# Designing a minibinder for a DUF3244 protein

A tyrosine, with its broad ring and polar tip, sits among valines and polar residues on the strands of our target, a DUF3244 domain-containing protein from Bacteroidales.

Target sequence: MKTKLLTLLMLFGLFSPLSVYGDNVPTKGEWHDDYYRSVTPAPPTVSIDGNLLSIHFIDALDDLTVQVVNEQGAILYNEVVSGEAGECVSISLDQAGTGCFYLVLEHRLGQLTGDFIIQNN

Starting 80-residue minibinder: SQREEADRAARRAMEANRDYLRREGFSEELIERIYREAQREFREYARENPARTEEDREEARRTRFRLLFAVRRRVRRAAQ

Predicted starting complex, target first:
């Protein structure tokens, strides 16, 4: 039995031209569907603008867990979101403060991690 | 001192993450396994990637969390 149909590897430097007002948050990890032979939905892309983290759904996904963790390991955000193809879900991290933060996207298809910076003003 | 405050904040944050794992149903034994395995993998990374610059230290911090989350997923899946 085949255990994976597609593995999507997002490399730093791939084009993310759609976020005019935010910075791309590259993600890495495993993303594949080994249960069914259908095409695997594309992972979402992520951007950060100030303290507004945006999840851009390429294909529709249900039950995506989004976690934001600070440098000390504290979980500052942990919610399950769903989105339609082309939908953007925005997350305001207004109480996170400045610094470096880690993103975890968890789904039955896999887990993707990235990092981003929140700066003053 | 600022270093002592930062150390206390880091310990509190690690305890909060442990509390999260407890709420997710991880036993204390599995939580310790996750941290131990992630620390072991990070030590191997650090041995192969000595941190010389601030950029290196930032990359190492990112790697530490990436390894922790990867081990967490592995352990969670094995428990299902």
């Amino acid at each position: 039995m085949k255990t994976k149909l597609l593995t999507l590897l997002m490399l730093f430097g791939l084009f993310s031209p759609l976020s005019v007002y935010g910075d791309n948050v590259p993600t890495k990890g495993e993303w594949h569907d080994d249960y069914y032979r259908s095409v695997t939905p594309a992972p979402p892309t992520v951007s950060i603008d100030g303290n507004l983290l945006s999840i851009h759904f390429i294909d529709a996904l249900d039950d995506l867990t989004v976690q934001v963790v600070n440098e000390q390991g504290a979980i500052l955000y942990n919610e399950v979101v769903s989105g339609e193809a082309g939908e953007c879900v925005s997350i305001s991290l207004d109480q996170a403060g400045t610094g470096c933060f880690y993103l975890v996207l968890e789904h039955r298809l896999g887990q993707l991690t990235g990092d981003f910076i929140i700066q003053n003003n | 001192s600022q270093r002592e405050e930062a150390d206390r904040a880091a310990r509190r944050a690690m305890e909060a993450n442990r509390d999260y794992l407890r709420r997710e149903g991880f036993s204390e034994e599995l939580i310790e396994r996750i941290y131990r395995e992630a620390q072991r993998e990070f030590r191997e990374y650090a041995r192969e990637n000595p941190a010389r610059t601030e950029e290196d230290r930032e990359e190492a911090r990112r790697t530490r969390f990436r390894l922790l989350f990867a081990v967490r997923r592995r352990v969670r899946r094995a428990a299902q």

All structures and outcomes here are computed rather than measured, so read each effect on binding as a prediction. Each candidate mutates the incumbent, the best binder so far.

## 1. Leucine in place of Phe69

On binder helix 3, Phe69 touches target Val104 and Thr113 and makes a backbone hydrogen bond to Gln111. Would leucine outcompete it?

Prediction: No, plausibly it would lose. No reliable pose emerges to explain why.

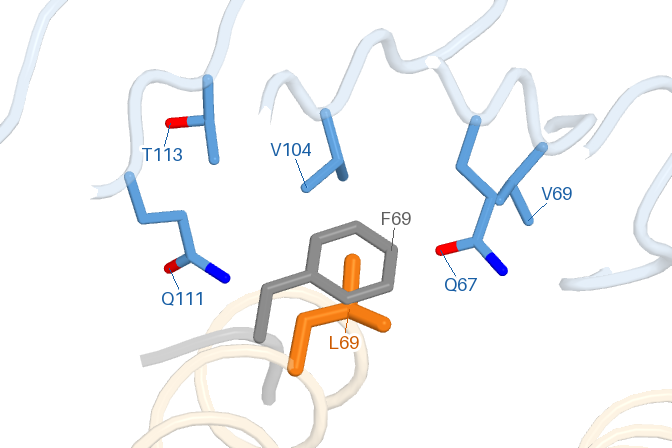
Leucine in place of Phe69 near target Val104 and Thr113, with the old side chain gray, the new orange and target residues blue. Dashes in these pictures mark polar contacts in a single prediction; the description keeps to bonds found in a majority of the models.

## 2. Tryptophan in place of Tyr20, serine in place of Phe65

Tyr20, on helix 1, hydrogen-bonds to target Gln67 and touches Ile75 and Asn78. Phe65, on helix 3, meets target Val69 and Tyr102. How does this candidate compare?

Prediction: It is expected to bind worse. Its placement is uncertain; serine may leave hydrophobic surface uncovered, but either mutation could be responsible.

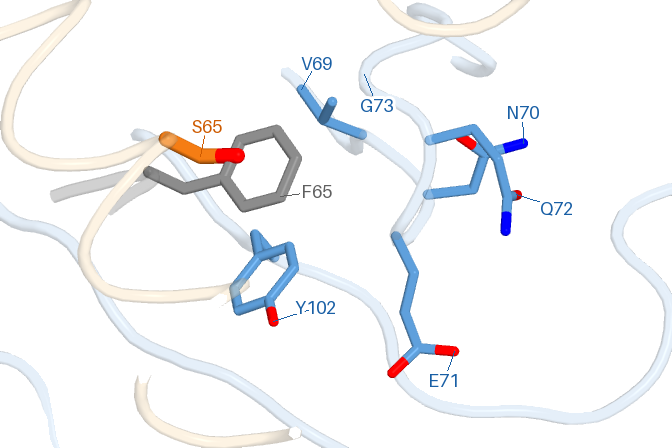
Serine in place of Phe65, overlaid on the incumbent's pose near target Val69 and Tyr102.

## 3. Threonine in place of Ala10, isoleucine in place of Tyr20

Ala10, on helix 1, has no steady contact, while Tyr20 reaches target Gln67, Ile75 and Asn78. Should we expect binding to stay intact or change?

Prediction: Change, for the worse. Isoleucine cannot supply tyrosine's hydrogen bond, though without a dependable pose the cause stays open.

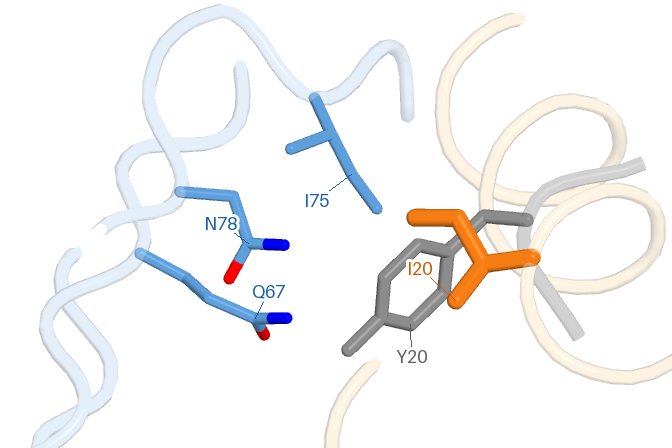
Isoleucine in place of Tyr20, overlaid on the incumbent's pose near target Gln67, Ile75 and Asn78.

## 4. Asparagine in place of Tyr20, threonine in place of Arg73

Tyr20 rests against target Ile75. Arg73, on helix 3, salt-bridges target Glu106, hydrogen-bonds to the His107 backbone and touches Gly110 and Gln111. Does this pair gain predicted affinity?

Prediction: No, modelled affinity falls. The pose is unresolved; the shorter side chains may not reach their partners.

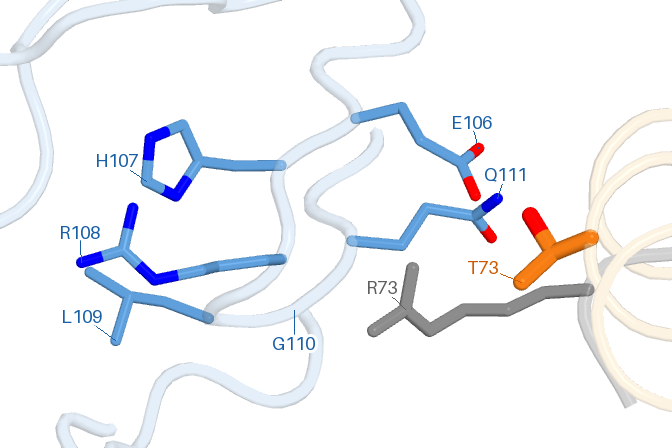
Threonine in place of Arg73, overlaid on the incumbent's pose near target Glu106 and His107.

## 5. Methionine in place of Ala13

Ala13, on helix 1, touches target loop residue Gln72. Should methionine go forward?

Prediction: Yes, it boosts predicted binding greatly, and this candidate becomes the incumbent. Met13 only grazes target Gln72, so the contacts do not explain the gain.

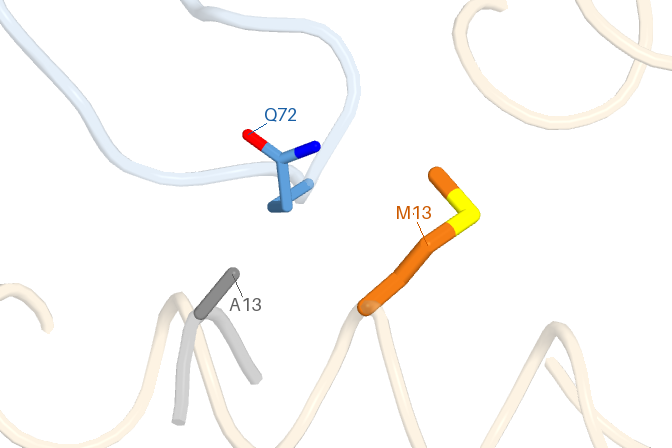
Methionine in place of Ala13 near target Gln72, with the old binder overlaid on the new pose.

## 6. Isoleucine in place of both Phe65 and Arg72

Phe65 now touches target Val69, Glu71, Gly73 and Tyr102. Arg72, on helix 3, hydrogen-bonds to target Gln67 and salt-bridges Glu106. Would this candidate outcompete the incumbent?

Prediction: Yes, plausibly by a wide margin, and both mutations are kept. Ile65 contacts target Val69 and Tyr102, while Ile72 brushes target Ile75.

The pose shifts. Binder Asn17 gains packing against target Ala74 and Ile75 and a hydrogen bond to the latter's backbone. Binder Ala16, Tyr20 and Phe69 lose their links to target Gly73, Gln67 and Val104, respectively. Smaller side chains may let the helices settle differently, but neither mutation earns the credit alone.

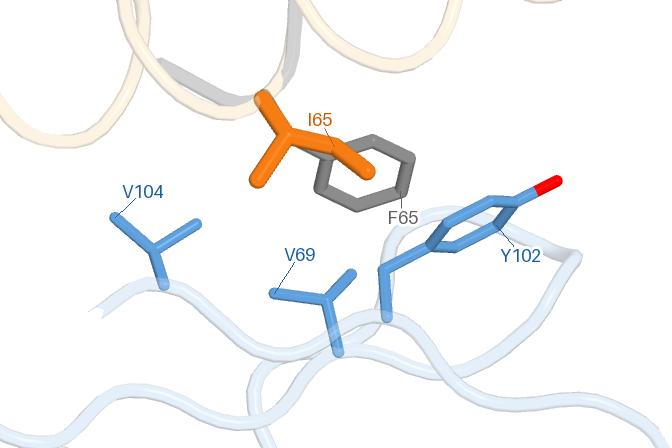
Isoleucine in place of Phe65 near target Val69 and Tyr102, with the old binder overlaid on the new pose.

## 7. Methionine in place of Tyr20, glutamine in place of Arg66

Tyr20 now touches target Ile75 and hydrogen-bonds to Asn78. Arg66, on helix 3, lies against target Gln111 and Thr113, hydrogen-bonding to the former. How does binding compare?

Prediction: It is expected to be far worse. Met20 keeps only target Ile75, and Gln66 only the hydrogen bond. Losing tyrosine's polar contact and arginine's packing may both matter.

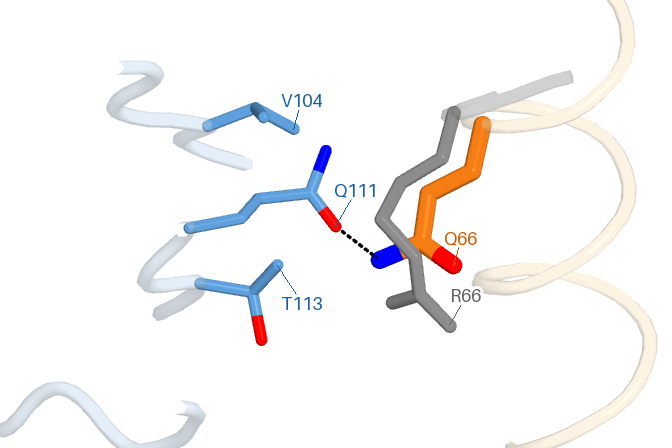
Glutamine in place of Arg66 near target Gln111 and Thr113.

## 8. Threonine in place of Phe69

Phe69 now sits against target Gln67, Val69, Ile75 and Asn78. Should threonine leave binding intact or change it?

Prediction: Change it, much for the worse. Thr69 hydrogen-bonds to and touches target Gln67 alone. Lost packing may compound the cost of a side chain branched beside the backbone, which suits helices poorly.

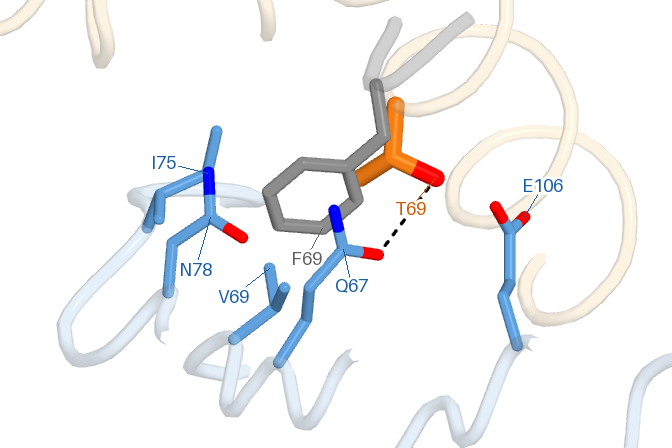
Threonine in place of Phe69 near target Gln67 and Ile75.

## 9. Leucine in place of Ile65, glutamine in place of Arg66

Ile65 meets target Val69 and Tyr102, and Arg66 meets target Gln111 and Thr113. Do these mutations raise predicted affinity?

Prediction: No, they reduce it. Leu65 adds target Val104, but Gln66 loses target Thr113, and binder Glu58 and Arg62 release target Tyr102. Those losses may outweigh the added contact.

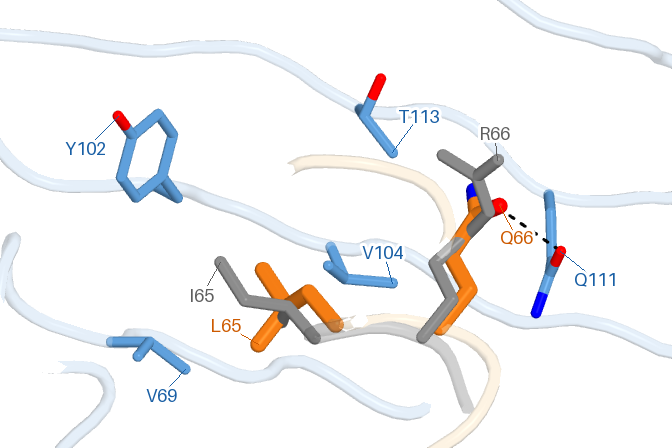
Leucine in place of Ile65 and glutamine in place of Arg66 near target Tyr102, Val104 and Thr113.

## 10. Histidine in place of Asn17, isoleucine in place of Phe69

Asn17, on helix 1, hydrogen-bonds to the target backbone at Gly73 and Ile75, while Phe69 covers the patch around target Gln67. Should this pair advance?

Prediction: No, it severely undermines predicted binding. No trustworthy pose emerges. Histidine may fit the loop badly, and isoleucine branches like threonine, but their effects cannot be separated.

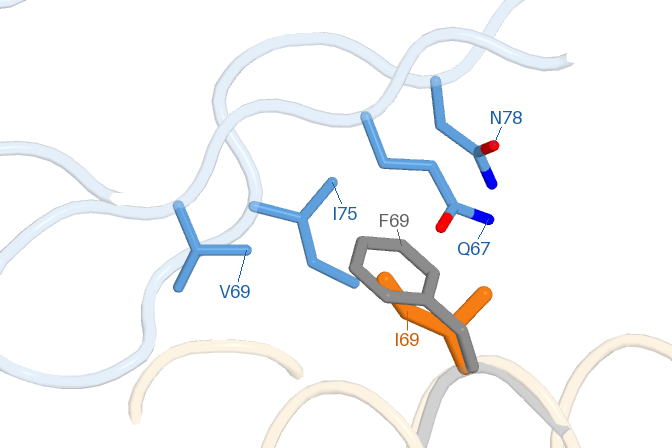
Isoleucine in place of Phe69, overlaid on the incumbent's pose near target Gln67 and Ile75.

## 11. Asparagine in place of Phe69

Phe69 still touches target Gln67, Val69, Ile75 and Asn78. Would the asparagine candidate outcompete the incumbent?

Prediction: Plausibly not; they look evenly matched, and the incumbent stays. Asn69 simply hydrogen-bonds to target Gln67. The ring thus seems dispensable, and lost packing alone is unlikely to explain threonine's result.

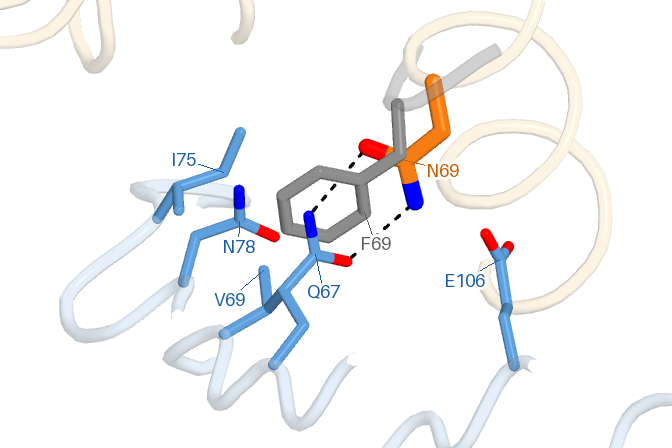
Asparagine in place of Phe69 near target Gln67 and Asn78.

## 12. Leucine in place of Phe69

With Phe69 on that same patch, how does a leucine candidate compare with the incumbent?

Prediction: It is expected to bind better and becomes the incumbent. Leu69 nestles against target Gln67, Ile75 and Val104. Binder Arg62 loses a like-charge encounter with target Lys28, and binder Arg66 loosens from target Gln111. The same mutation loses in candidate 1, so its value probably depends on the shifted pose.

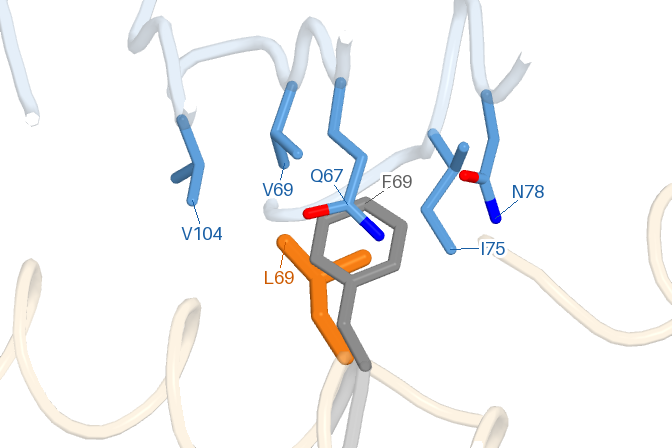
Leucine in place of Phe69 near target Gln67, Ile75 and Val104.

## 13. Aspartate in place of Asn17

Asn17 hydrogen-bonds to the target's loop backbone and touches its Ala74 and Ile75. Should we expect aspartate to preserve binding or change it?

Prediction: Change it, greatly for the worse. The pose is uncertain, but aspartate adds a charge and cannot donate hydrogen bonds as the amide does, which probably spoils the backbone pairing.

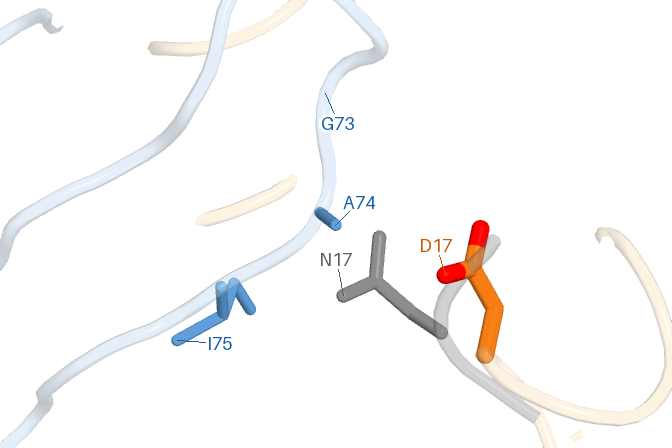
Aspartate in place of Asn17, overlaid on the incumbent's pose near target Gly73, Ala74 and Ile75.

## 14. Methionine in place of Arg61, leucine in place of Arg66

On helix 3, Arg61 has no steady contact, and Arg66 only skims target Gln111 and Thr113. Does this pair gain predicted affinity?

Prediction: Yes, modelled affinity improves, and both mutations are kept. Met61 leans on target Tyr102, and Leu66 on target Val104 and Thr113. Nonpolar side chains probably suit these ring and methyl surfaces better, though each mutation's share is unknown.

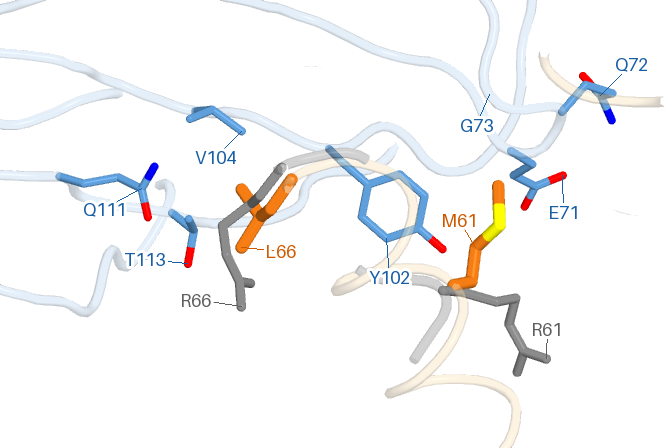
Methionine in place of Arg61 and leucine in place of Arg66 near target Tyr102, Val104 and Thr113.

## 15. Tryptophan in place of Leu66

Leu66 covers target Val104 and Thr113. Should tryptophan be adopted?

Prediction: No, it sharply weakens predicted binding. Trp66 hydrogen-bonds to target Glu106 but gives up both packing contacts, suggesting that it is too bulky for leucine's seat.

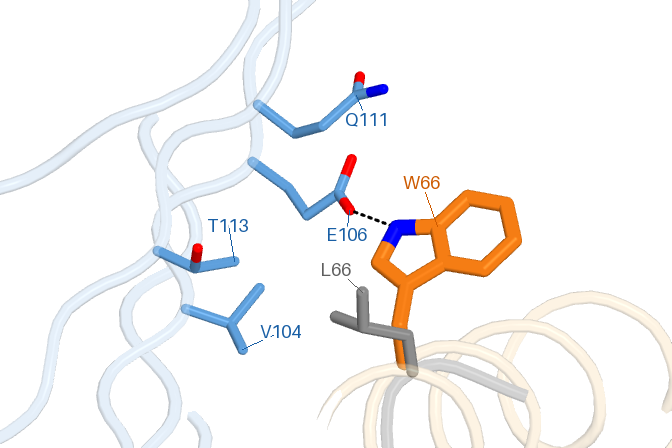
Tryptophan in place of Leu66 near target Val104, Glu106 and Thr113.

## 16. Lysine in place of Arg73

Arg73 forms a salt bridge with target Glu106. Would lysine outcompete it?

Prediction: Plausibly not; the two look about equal, and arginine stays. Lys73 makes no steady contact, so the bridge may contribute little.

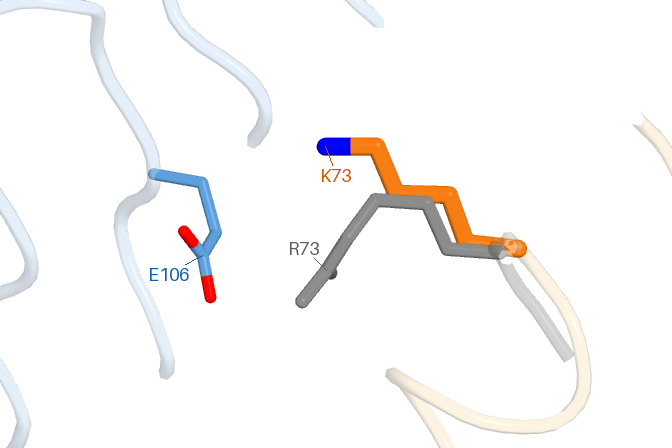
Lysine in place of Arg73 near target Glu106.

## What this target wants from a binder

Candidate 14 is the overall best, predicted to bind far better than the start. It carries Met13, Met61, Ile65, Leu66, Leu69 and Ile72.

Final sequence: SQREEADRAARRMMEANRDYLRREGFSEELIERIYREAQREFREYARENPARTEEDREEAMRTRILLLLAVIRRVRRAAQ

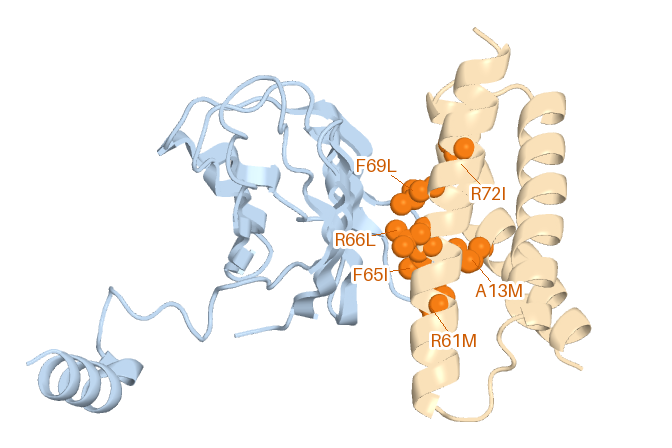
The final complex, with the target pale blue, the binder pale orange and side chains that differ from the start as orange spheres.

On binder helix 1, the predictions favor methionine at 13, which ends up against target Gly73, and a neutral amide at 17 to pair with the target's loop backbone. Binder Tyr20 offers both packing and a hydrogen bond; every candidate replacing it loses, although each also carries another mutation.

On helix 3, they favor medium-sized hydrophobic side chains at 61, 65, 66 and 69, covering target Val69, Ile75, Tyr102, Val104 and Thr113. Binder Arg62 and Arg73 flank these with salt bridges to target Asp115 and Glu106, though lysine is tolerated at 73.

The predictions disfavor aspartate at binder position 17, tryptophan at 66 and threonine at 69. They also suggest retesting a rejected mutation once the pose moves.